A minibinder and its variants against a VOC domain protein

The surface this binder covers is a stretch of β-sheet and its bordering loops on a VOC domain-containing protein from the Terrabacteria group. The binder, 65 residues long, lays two helices across it. All structures and changes in binding described here are computed, not measured in the lab.

Target sequence: MTTLKFHHIGRPVSLATIADNPATKYSSLFDMYSLDQQNDLTIPIELHAFGPNCSLDPLIQEQFHVAFTVDDIETALQGQEIIMSLYEPFKGYRCAMVLENGQPVELIETSLSEREIWGDGIFRNSVLYPDGDQR

Starting binder sequence: MDRESAEKFVKGFEIAFEDAKRDPKGRPNAANLIAFALRGITDDEELRRRIRELYREIMEEIRRQ

Structure prediction before any mutation:
């Protein structure tokens, strides 16, 4: 049995909602815009907007997703309906998305701390943000 | 899921759902996420009560559409 630990919520939004924020990140891999929503609680919520060329499953583009960390992602994926294949968006961070009763669920296996995941710098020249070399 | 994780999930969803009420793109799928939570992310009765209340609110919002 895989132990799940809550990691974040993904919330689809219109591009206009996040387009003008200078902190919004763009992924050419998925034609996807992402912004970490600031809140006074340590609750990570990511906003995503999707361009017309996004290759992700339509359910990922249309629905909330919930993300959990797991100890062994390959074991956690056994028997699941995979809607985004396992990959490594950042060094030390592997993830996949599965569909459970119509609900997108992201599974994450990572050695990174929360500071490393949500902090600056990790995203540059990553698989997810290959064009993020702004600095 | 331990209680700390379940509490963070419920609080995070409360925040995200309140925001989504003004942005219909996210609203139609919220019931699925809460139904997933009701199937046993926690056995803490206070959190389960909060999850059930959120589900009721989401279903009412869907009916208004």

At the start, the binder's helix 1 runs past target Phe6, Ile43 and Ile45 toward Arg11, while helix 2 crosses target Phe64, Val66 and Val105. Each design is made from, and compared with, the best sequence so far, called the parent sequence.

Design 1. Is Gly26Leu, early in helix 2, likely to harm binding? Result: Yes, it is predicted to be harmful, and the parent sequence stays. Binder Gly26 only grazes target Pro12 and Phe64, whereas leucine rests against both, and binder Asn29 gains hydrogen bonds to target Gln63 and Gln103. These added contacts do not explain the decline.

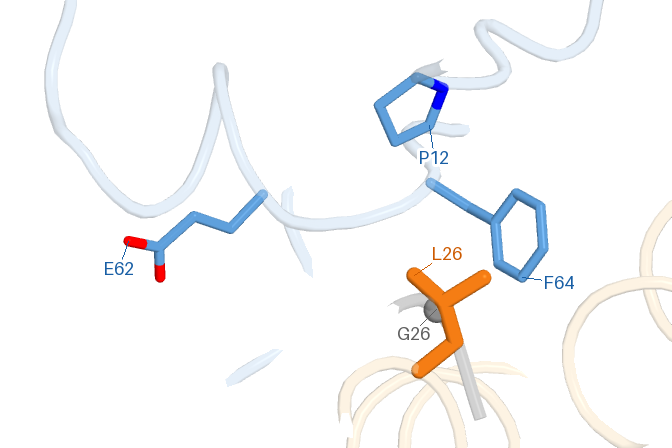
Gly26Leu beside target Pro12, Glu62 and Phe64, with the old side chain gray, the new one orange and target residues blue. Throughout, dashed lines are the polar contacts of just the one model drawn; a bond that most other predictions lack is treated as absent in the text.

Design 2. A colleague thinks that Ser5Phe/Asn29His, with one edit in each helix, binds more poorly than the parent sequence. Is that so? Result: Yes, predicted binding is far poorer, and both edits are dropped. In the parent sequence, Ser5 and Asn29 hydrogen-bond to the target backbone at Phe6 and Glu62, respectively. The variant cannot be placed reliably on the target. Bulkier rings may disrupt those close polar contacts, but neither edit can be blamed alone.

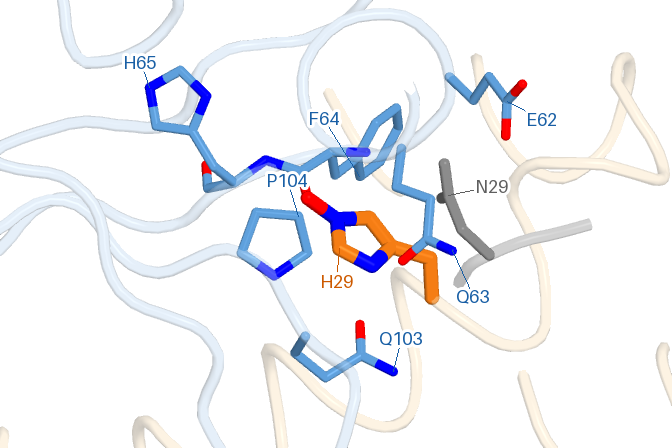
Asn29His among target residues including Glu62, Gln63, Phe64 and Gln103.

Design 3. Does the Gly26Tyr variant bind more tightly than the parent sequence? Result: No, it is predicted to bind less tightly and is set aside. Tyrosine lies against target Phe64 and hydrogen-bonds to the backbone of target Pro12. Since leucine also adds contacts here and fares worse, the start of helix 2 may need glycine's small size or backbone freedom.

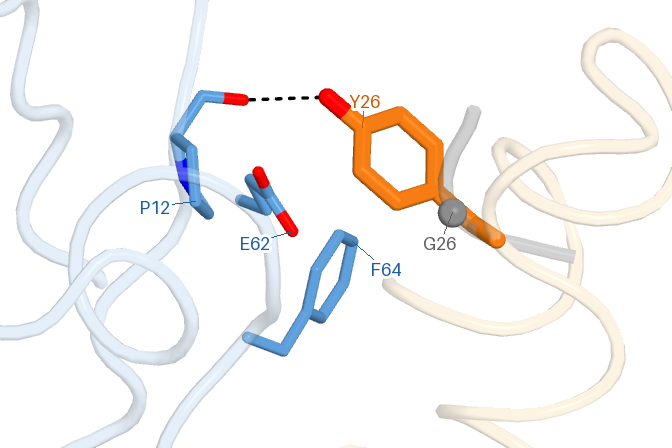
Gly26Tyr with target Pro12, Glu62 and Phe64.

Design 4. Is Gly40Leu, late in helix 2, likely to strengthen binding? Result: Yes, predicted binding improves, and this becomes the parent sequence. Glycine has no lasting target contact, while leucine reaches target Leu4. Binder Asn32 also gains a hydrogen bond to the backbone of target Gly102, as the backbone of binder Leu33 loses one to target Gln103. Leucine plausibly helps by covering nonpolar surface and by favoring a helix more than glycine does.

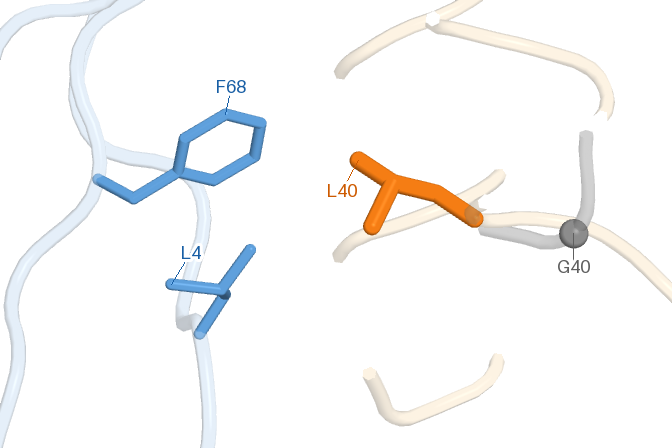
Gly40Leu with target Leu4 and Phe68.

Design 5. If this new parent sequence acquires Gly26Leu, which way does binding move? Result: Downward, in the prediction, so Gly26 stays. Leucine leans on target Phe64 and binder Asp19 gains a salt bridge to target Arg11, but binder Asp23 and Lys25 lose contact with target Thr17 and Val13, respectively. Bulk here may unsettle the turn into helix 2.

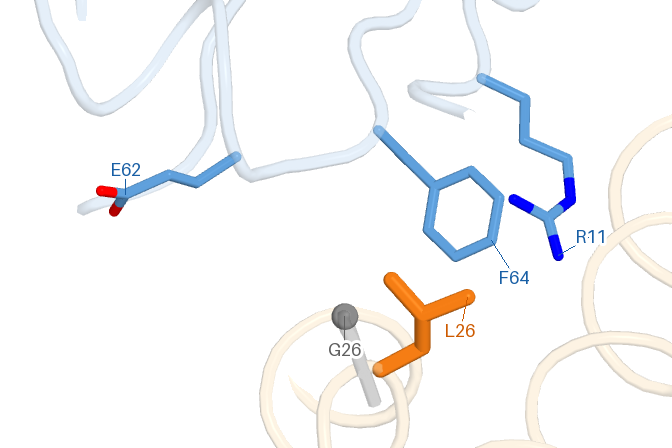
Gly26Leu with target Arg11, Glu62 and Phe64.

Design 6. Does Pro28Phe, in helix 2, make this a weaker binder? Result: Yes, it is predicted to be weaker and is not kept. Proline sits against target Phe64, whereas phenylalanine finds no steady partner, and binder Leu40 loses target Leu4. A larger hydrophobic side chain offers little if it misses the target, and proline's rigidity may also help shape the beginning of the helix.

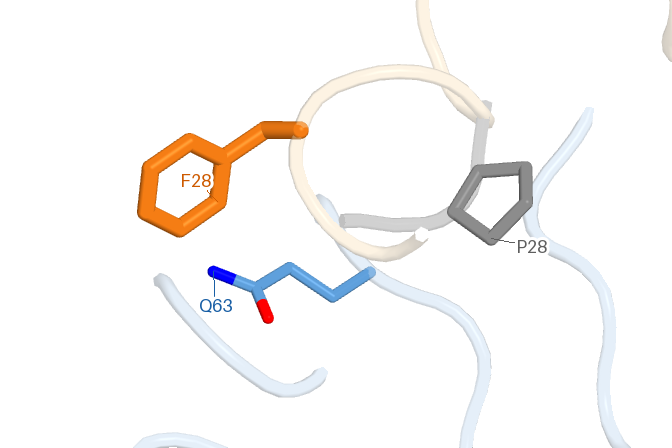
Pro28Phe with target Gln63.

Design 7. Is Lys11Ile, in helix 1, likely to harm binding? Result: No, it is predicted to be about neutral, and the parent sequence keeps Lys11. Both side chains contact target Ile43. The hydrocarbon stem of lysine probably supplies as much nonpolar contact as this position needs.

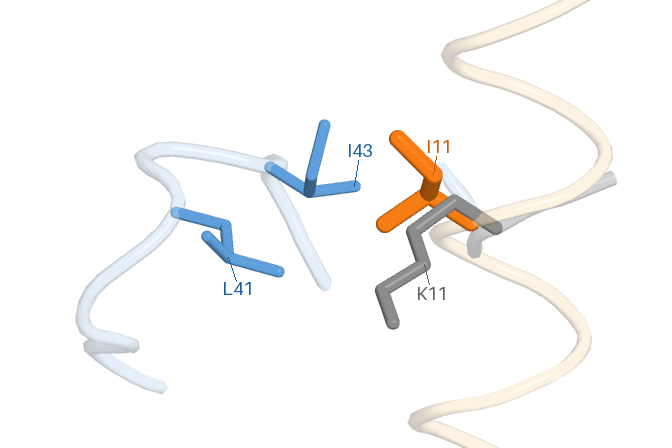
Lys11Ile with target Leu41 and Ile43.

Design 8. A colleague expects Ala16Val/Phe17Leu, both in helix 1, to bind more poorly than the parent sequence. Does the prediction agree? Result: No, predicted binding is stronger, and both edits are carried forward. Valine keeps alanine's contact with target Phe64 and adds target Ile9, while Leu17 gives up phenylalanine's faint touch on that same Phe64. The binder shifts, bringing its Phe9 onto target Phe68 and its Ile15 onto target Asn39, and taking its Ala20 off target Phe64. Better filling at position 16 is a plausible cause, but the two edits are not tested separately.

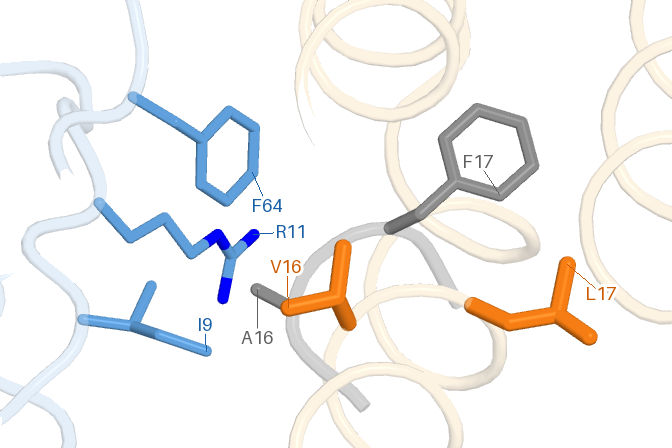
Ala16Val/Phe17Leu with target Ile9, Arg11 and Phe64.

Design 9. Does Ile15Val/Arg39Met, with one edit in each helix, bind more tightly than the parent sequence? Result: No, it is predicted to bind far less tightly and is discarded. In the parent sequence, Ile15 nestles among target Asn39, Leu41, Ile43 and Ile45, and Arg39 lies against target Asn101. The variant has no dependable bound arrangement. Valine may underfill its site, or the loss of arginine may matter, and this pair cannot distinguish the two.

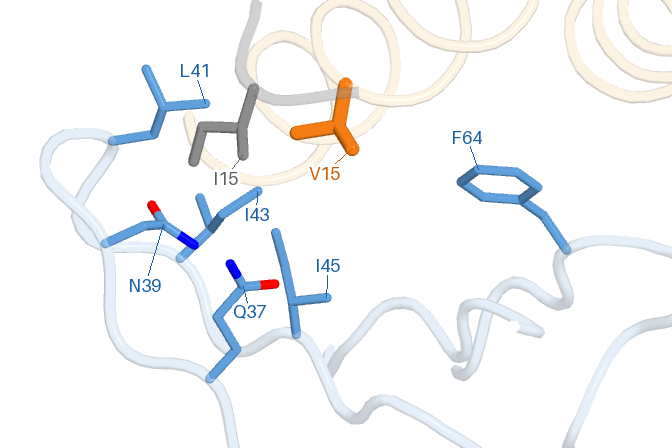
Ile15Val among target residues including Asn39, Leu41, Ile43 and Ile45.

Design 10. Is Phe36Tyr, in helix 2, likely to strengthen binding? Result: No, predicted binding is about the same, so Phe36 stays. Either ring lies on target Val66, Glu100, Gln103 and Val105, and tyrosine adds a hydrogen bond to that glutamate. The new bond may merely repay the cost of taking both polar groups away from water.

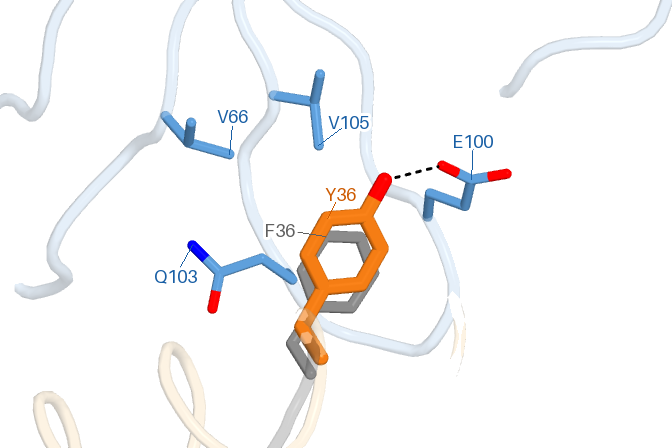
Phe36Tyr with target Val66, Glu100, Gln103 and Val105.

Design 11. Suppose the parent sequence acquires Ala30Leu/Phe36His in helix 2. Which way does binding move? Result: Sharply downward, as computed, and neither edit is kept. Leu30 only brushes target Phe64, against which alanine fits closely. His36 retains target Glu100 and Gln103 but loses Val66 and Val105, and binder Phe9 loses target Ile9. A poor fit at position 30 and a smaller, more polar ring at 36 could both contribute.

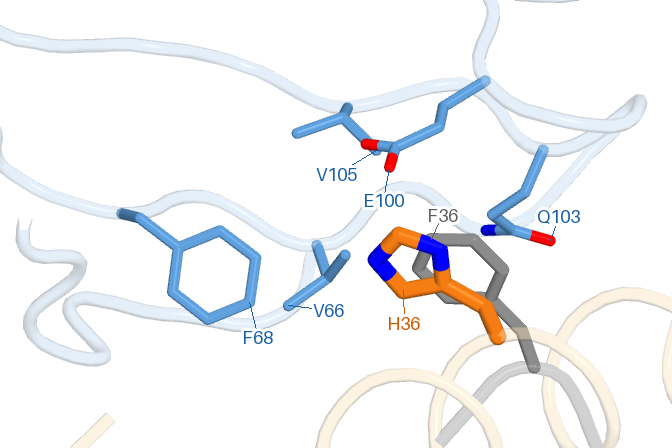
Phe36His with target Val66, Phe68, Glu100, Gln103 and Val105.

Design 12. Does Asp23Val/Phe36His make this a weaker binder? Result: Yes, it is predicted to be much weaker, and the parent sequence stands. Binder Asp23, in the loop between the two helices, forms a salt bridge with target Arg11 that valine cannot make. No trustworthy complex emerges, so the new contacts are unknown. Two large declines now share His36, which casts suspicion on it, though each includes a second edit.

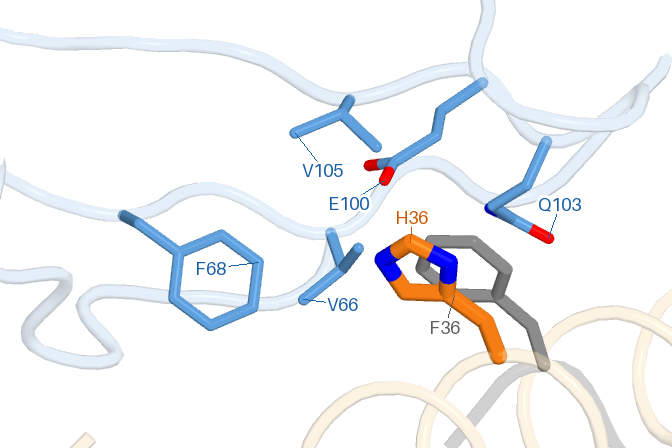
Phe36His near target Val66, Phe68, Glu100, Gln103 and Val105.

Design 13. Is Asp19Glu/Asn32Arg, with one edit in each helix, likely to harm binding? Result: Yes, the pair is predicted to be harmful and is dropped. Glu19 preserves the salt bridge to target Arg11 but loses aspartate's hydrogen bond to target Gln37, and binder Asp23 loses its own bridge to that arginine. Arg32 hydrogen-bonds to target Gln63, which asparagine hardly reaches. The longer acid may disturb the polar network despite conserving charge, although Arg32 could share responsibility.

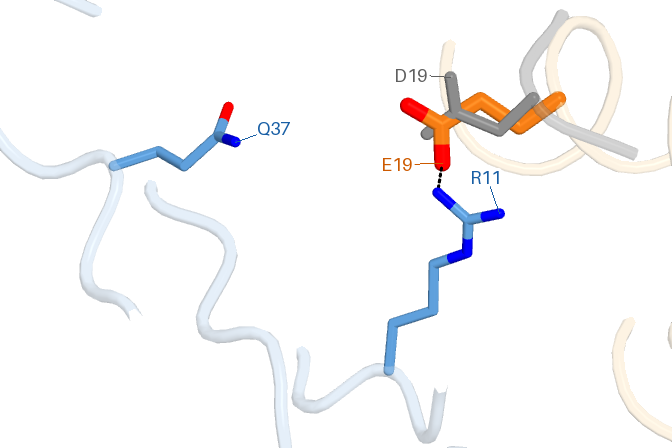
Asp19Glu with target Arg11 and Gln37.

Design 14. Is it true, as a colleague suspects, that Phe13Leu in helix 1 gives poorer binding than the parent sequence? Result: No, predicted binding is stronger, and this becomes the parent sequence. Binder Phe13 contacts target Phe64 in the starting design but by now has no stable target contact. Leucine only skims target Ile9, and binder contacts with target Leu41 and Asn101 are lost elsewhere. The contacts do not account for the gain, though leucine may fit better within the binder itself.

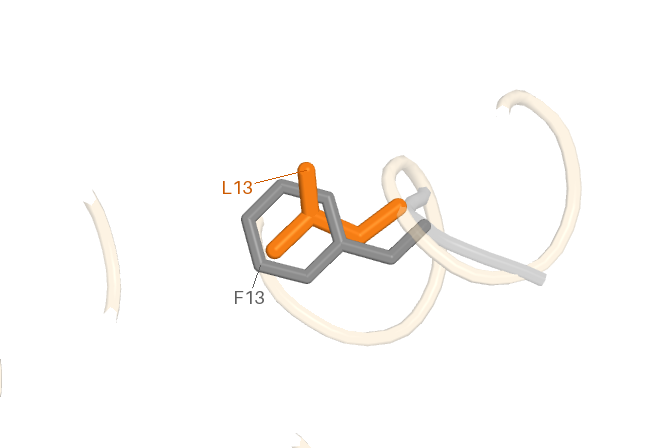
Phe13Leu, with no target residue close enough to be drawn.

Design 15. Does the Phe9Trp variant, edited in helix 1, bind more tightly than the parent sequence? Result: No, it is predicted to bind about as tightly, and Phe9 stays. Both rings cover target Phe6, Ile9, Val66 and Phe68. Binder Arg39 regains target Asn101, while binder Met1, Ser5 and Ile15 give up some packing. This hydrophobic patch seems to accept a larger aromatic ring without rewarding it.

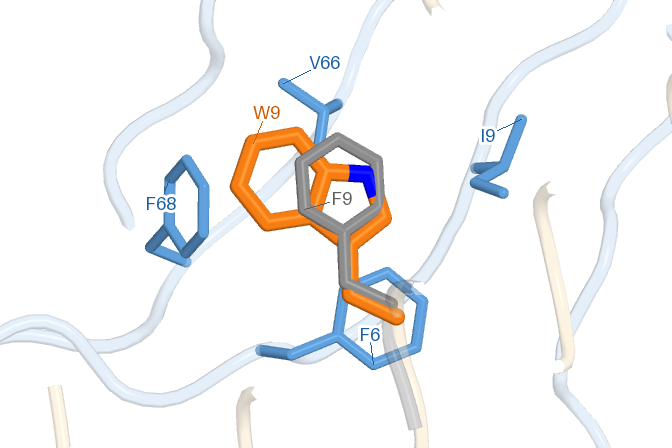
Phe9Trp with target Phe6, Ile9, Val66 and Phe68.

Design 16. Is Val16Phe likely to strengthen binding? Result: No, it is predicted to weaken binding greatly, so Val16 remains. Valine fits against target Ile9 and Phe64, whereas phenylalanine keeps Ile9 but trades Phe64 for Arg11. Farther away, binder Met1 and Ser5 lose packing against target Leu4, Lys5 and Phe6. The ring is probably too large for this space and may displace helix 1.

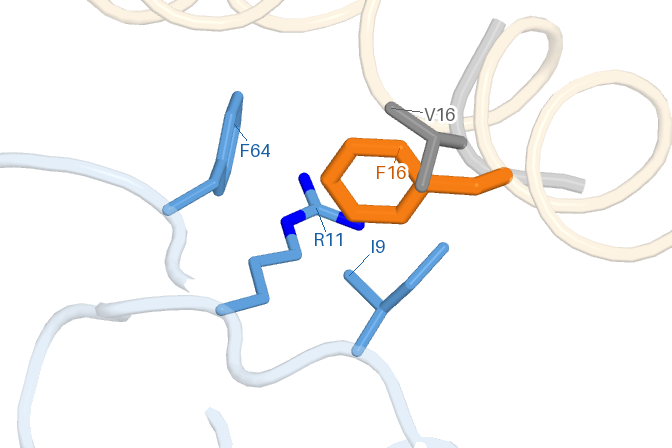
Val16Phe with target Ile9, Arg11 and Phe64.

Design 17. If the parent sequence takes on Ala30Lys, where does binding go? Result: Downward, according to the prediction, and the edit is not kept. Like leucine before it, lysine makes only glancing contact with target Phe64. Binder Val16 gains contacts, but binder Phe9 loses packing on target Phe68 and binder Asp19 loses packing on target Arg11. A small side chain at position 30 seems to seat the helix best.

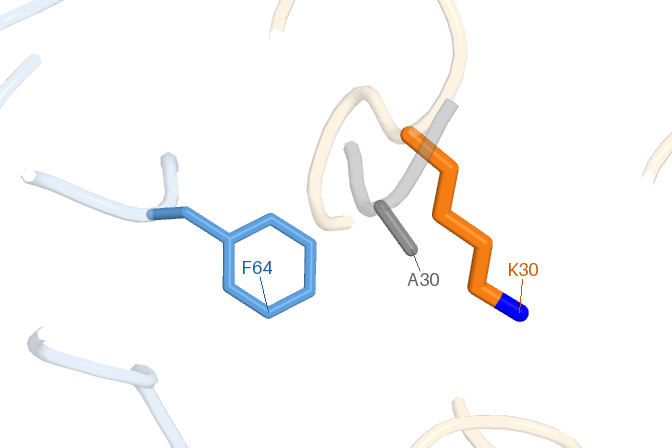
Ala30Lys with target Phe64.

Design 18. Does Asp2Ala, in the N-terminal loop, make this a weaker binder? Result: No, predicted binding is essentially unchanged, and the parent sequence is retained. Aspartate has marginal contact with target Leu4, and alanine has none that persists. A charge this peripheral probably contributes little.

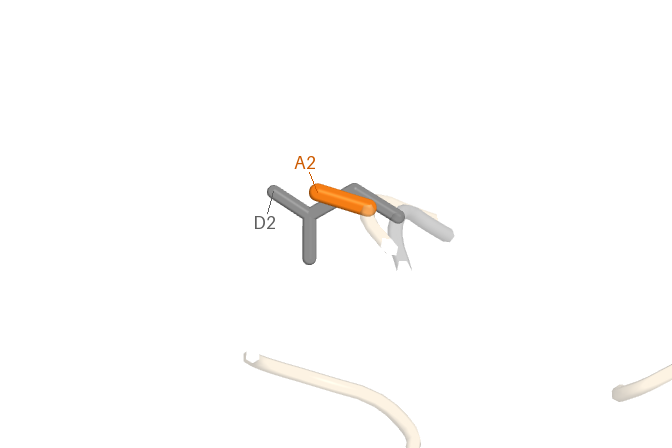
Asp2Ala, with no target residue near enough to be drawn.

Design 19. Is Met1Gln/Ile15Glu, at the N-terminus and in helix 1, likely to harm binding? Result: Yes, the predicted harm is large, and both edits are dropped. Binder Met1 rests on target Leu4 and Phe68, while glutamine scarcely reaches Leu4. Glu15 loses isoleucine's packing on target Asn39, Leu41 and Ile43 and only grazes Ile45. Both edits put polar groups against largely nonpolar surface, where shedding water is costly, so either or both may cause the decline.

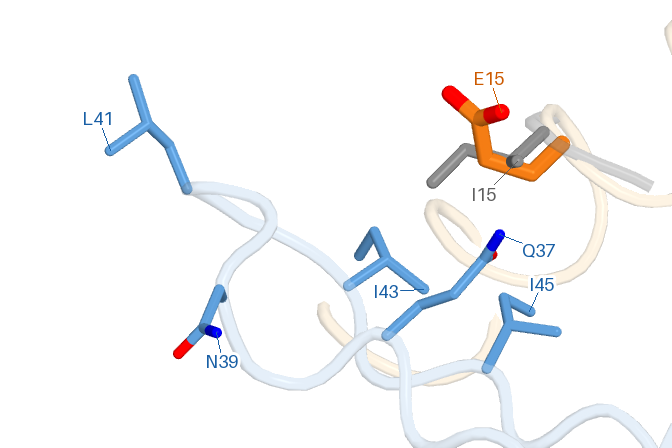
Ile15Glu with target Gln37, Asn39, Leu41, Ile43 and Ile45.

The best sequence overall is design 14, which carries Phe13Leu/Ala16Val/Phe17Leu/Gly40Leu. It is predicted to bind far better than the start, and its interface is modelled with confidence.

Final binder sequence: MDRESAEKFVKGLEIVLEDAKRDPKGRPNAANLIAFALRLITDDEELRRRIRELYREIMEEIRRQ

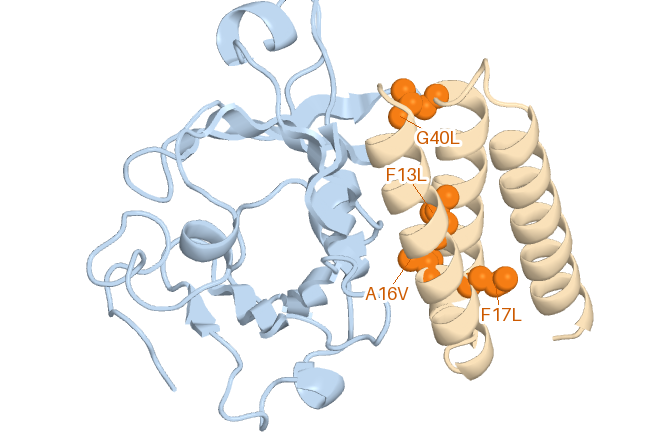
The whole final complex, with the target pale blue, the binder pale orange and side chains that differ from the start shown as orange spheres.

The predictions favor a binder that covers this sheet with hydrophobic side chains of well-matched size. On helix 1, that means phenylalanine or tryptophan at position 9 over target Phe6, Ile9, Val66 and Phe68, isoleucine at 15 beside target Leu41, Ile43 and Ile45, and a compact valine at 16 against target Ile9 and Phe64. Leucine is preferred to phenylalanine at 13, despite little target contact. On helix 2, they favor phenylalanine or tyrosine at 36 over target Val66 and Val105, and leucine at 40 near target Leu4 and Phe68. Binder Leu33 also lies on the sheet, though no edit tests it.

Around this center, the favored design keeps short polar side chains: Asp19 and Asp23 pair with target Arg11, and Ser5 and Asn29 hydrogen-bond to the target backbone. Support for these, as for binder Ile15, comes only from paired edits. The predictions discourage bulk at binder positions 26 and 30 and phenylalanine at 16 or 28. Less certainly, they also discourage polar replacements for binder Met1, Ile15 and Phe36, such as glutamine, glutamate and histidine, that give up nonpolar packing.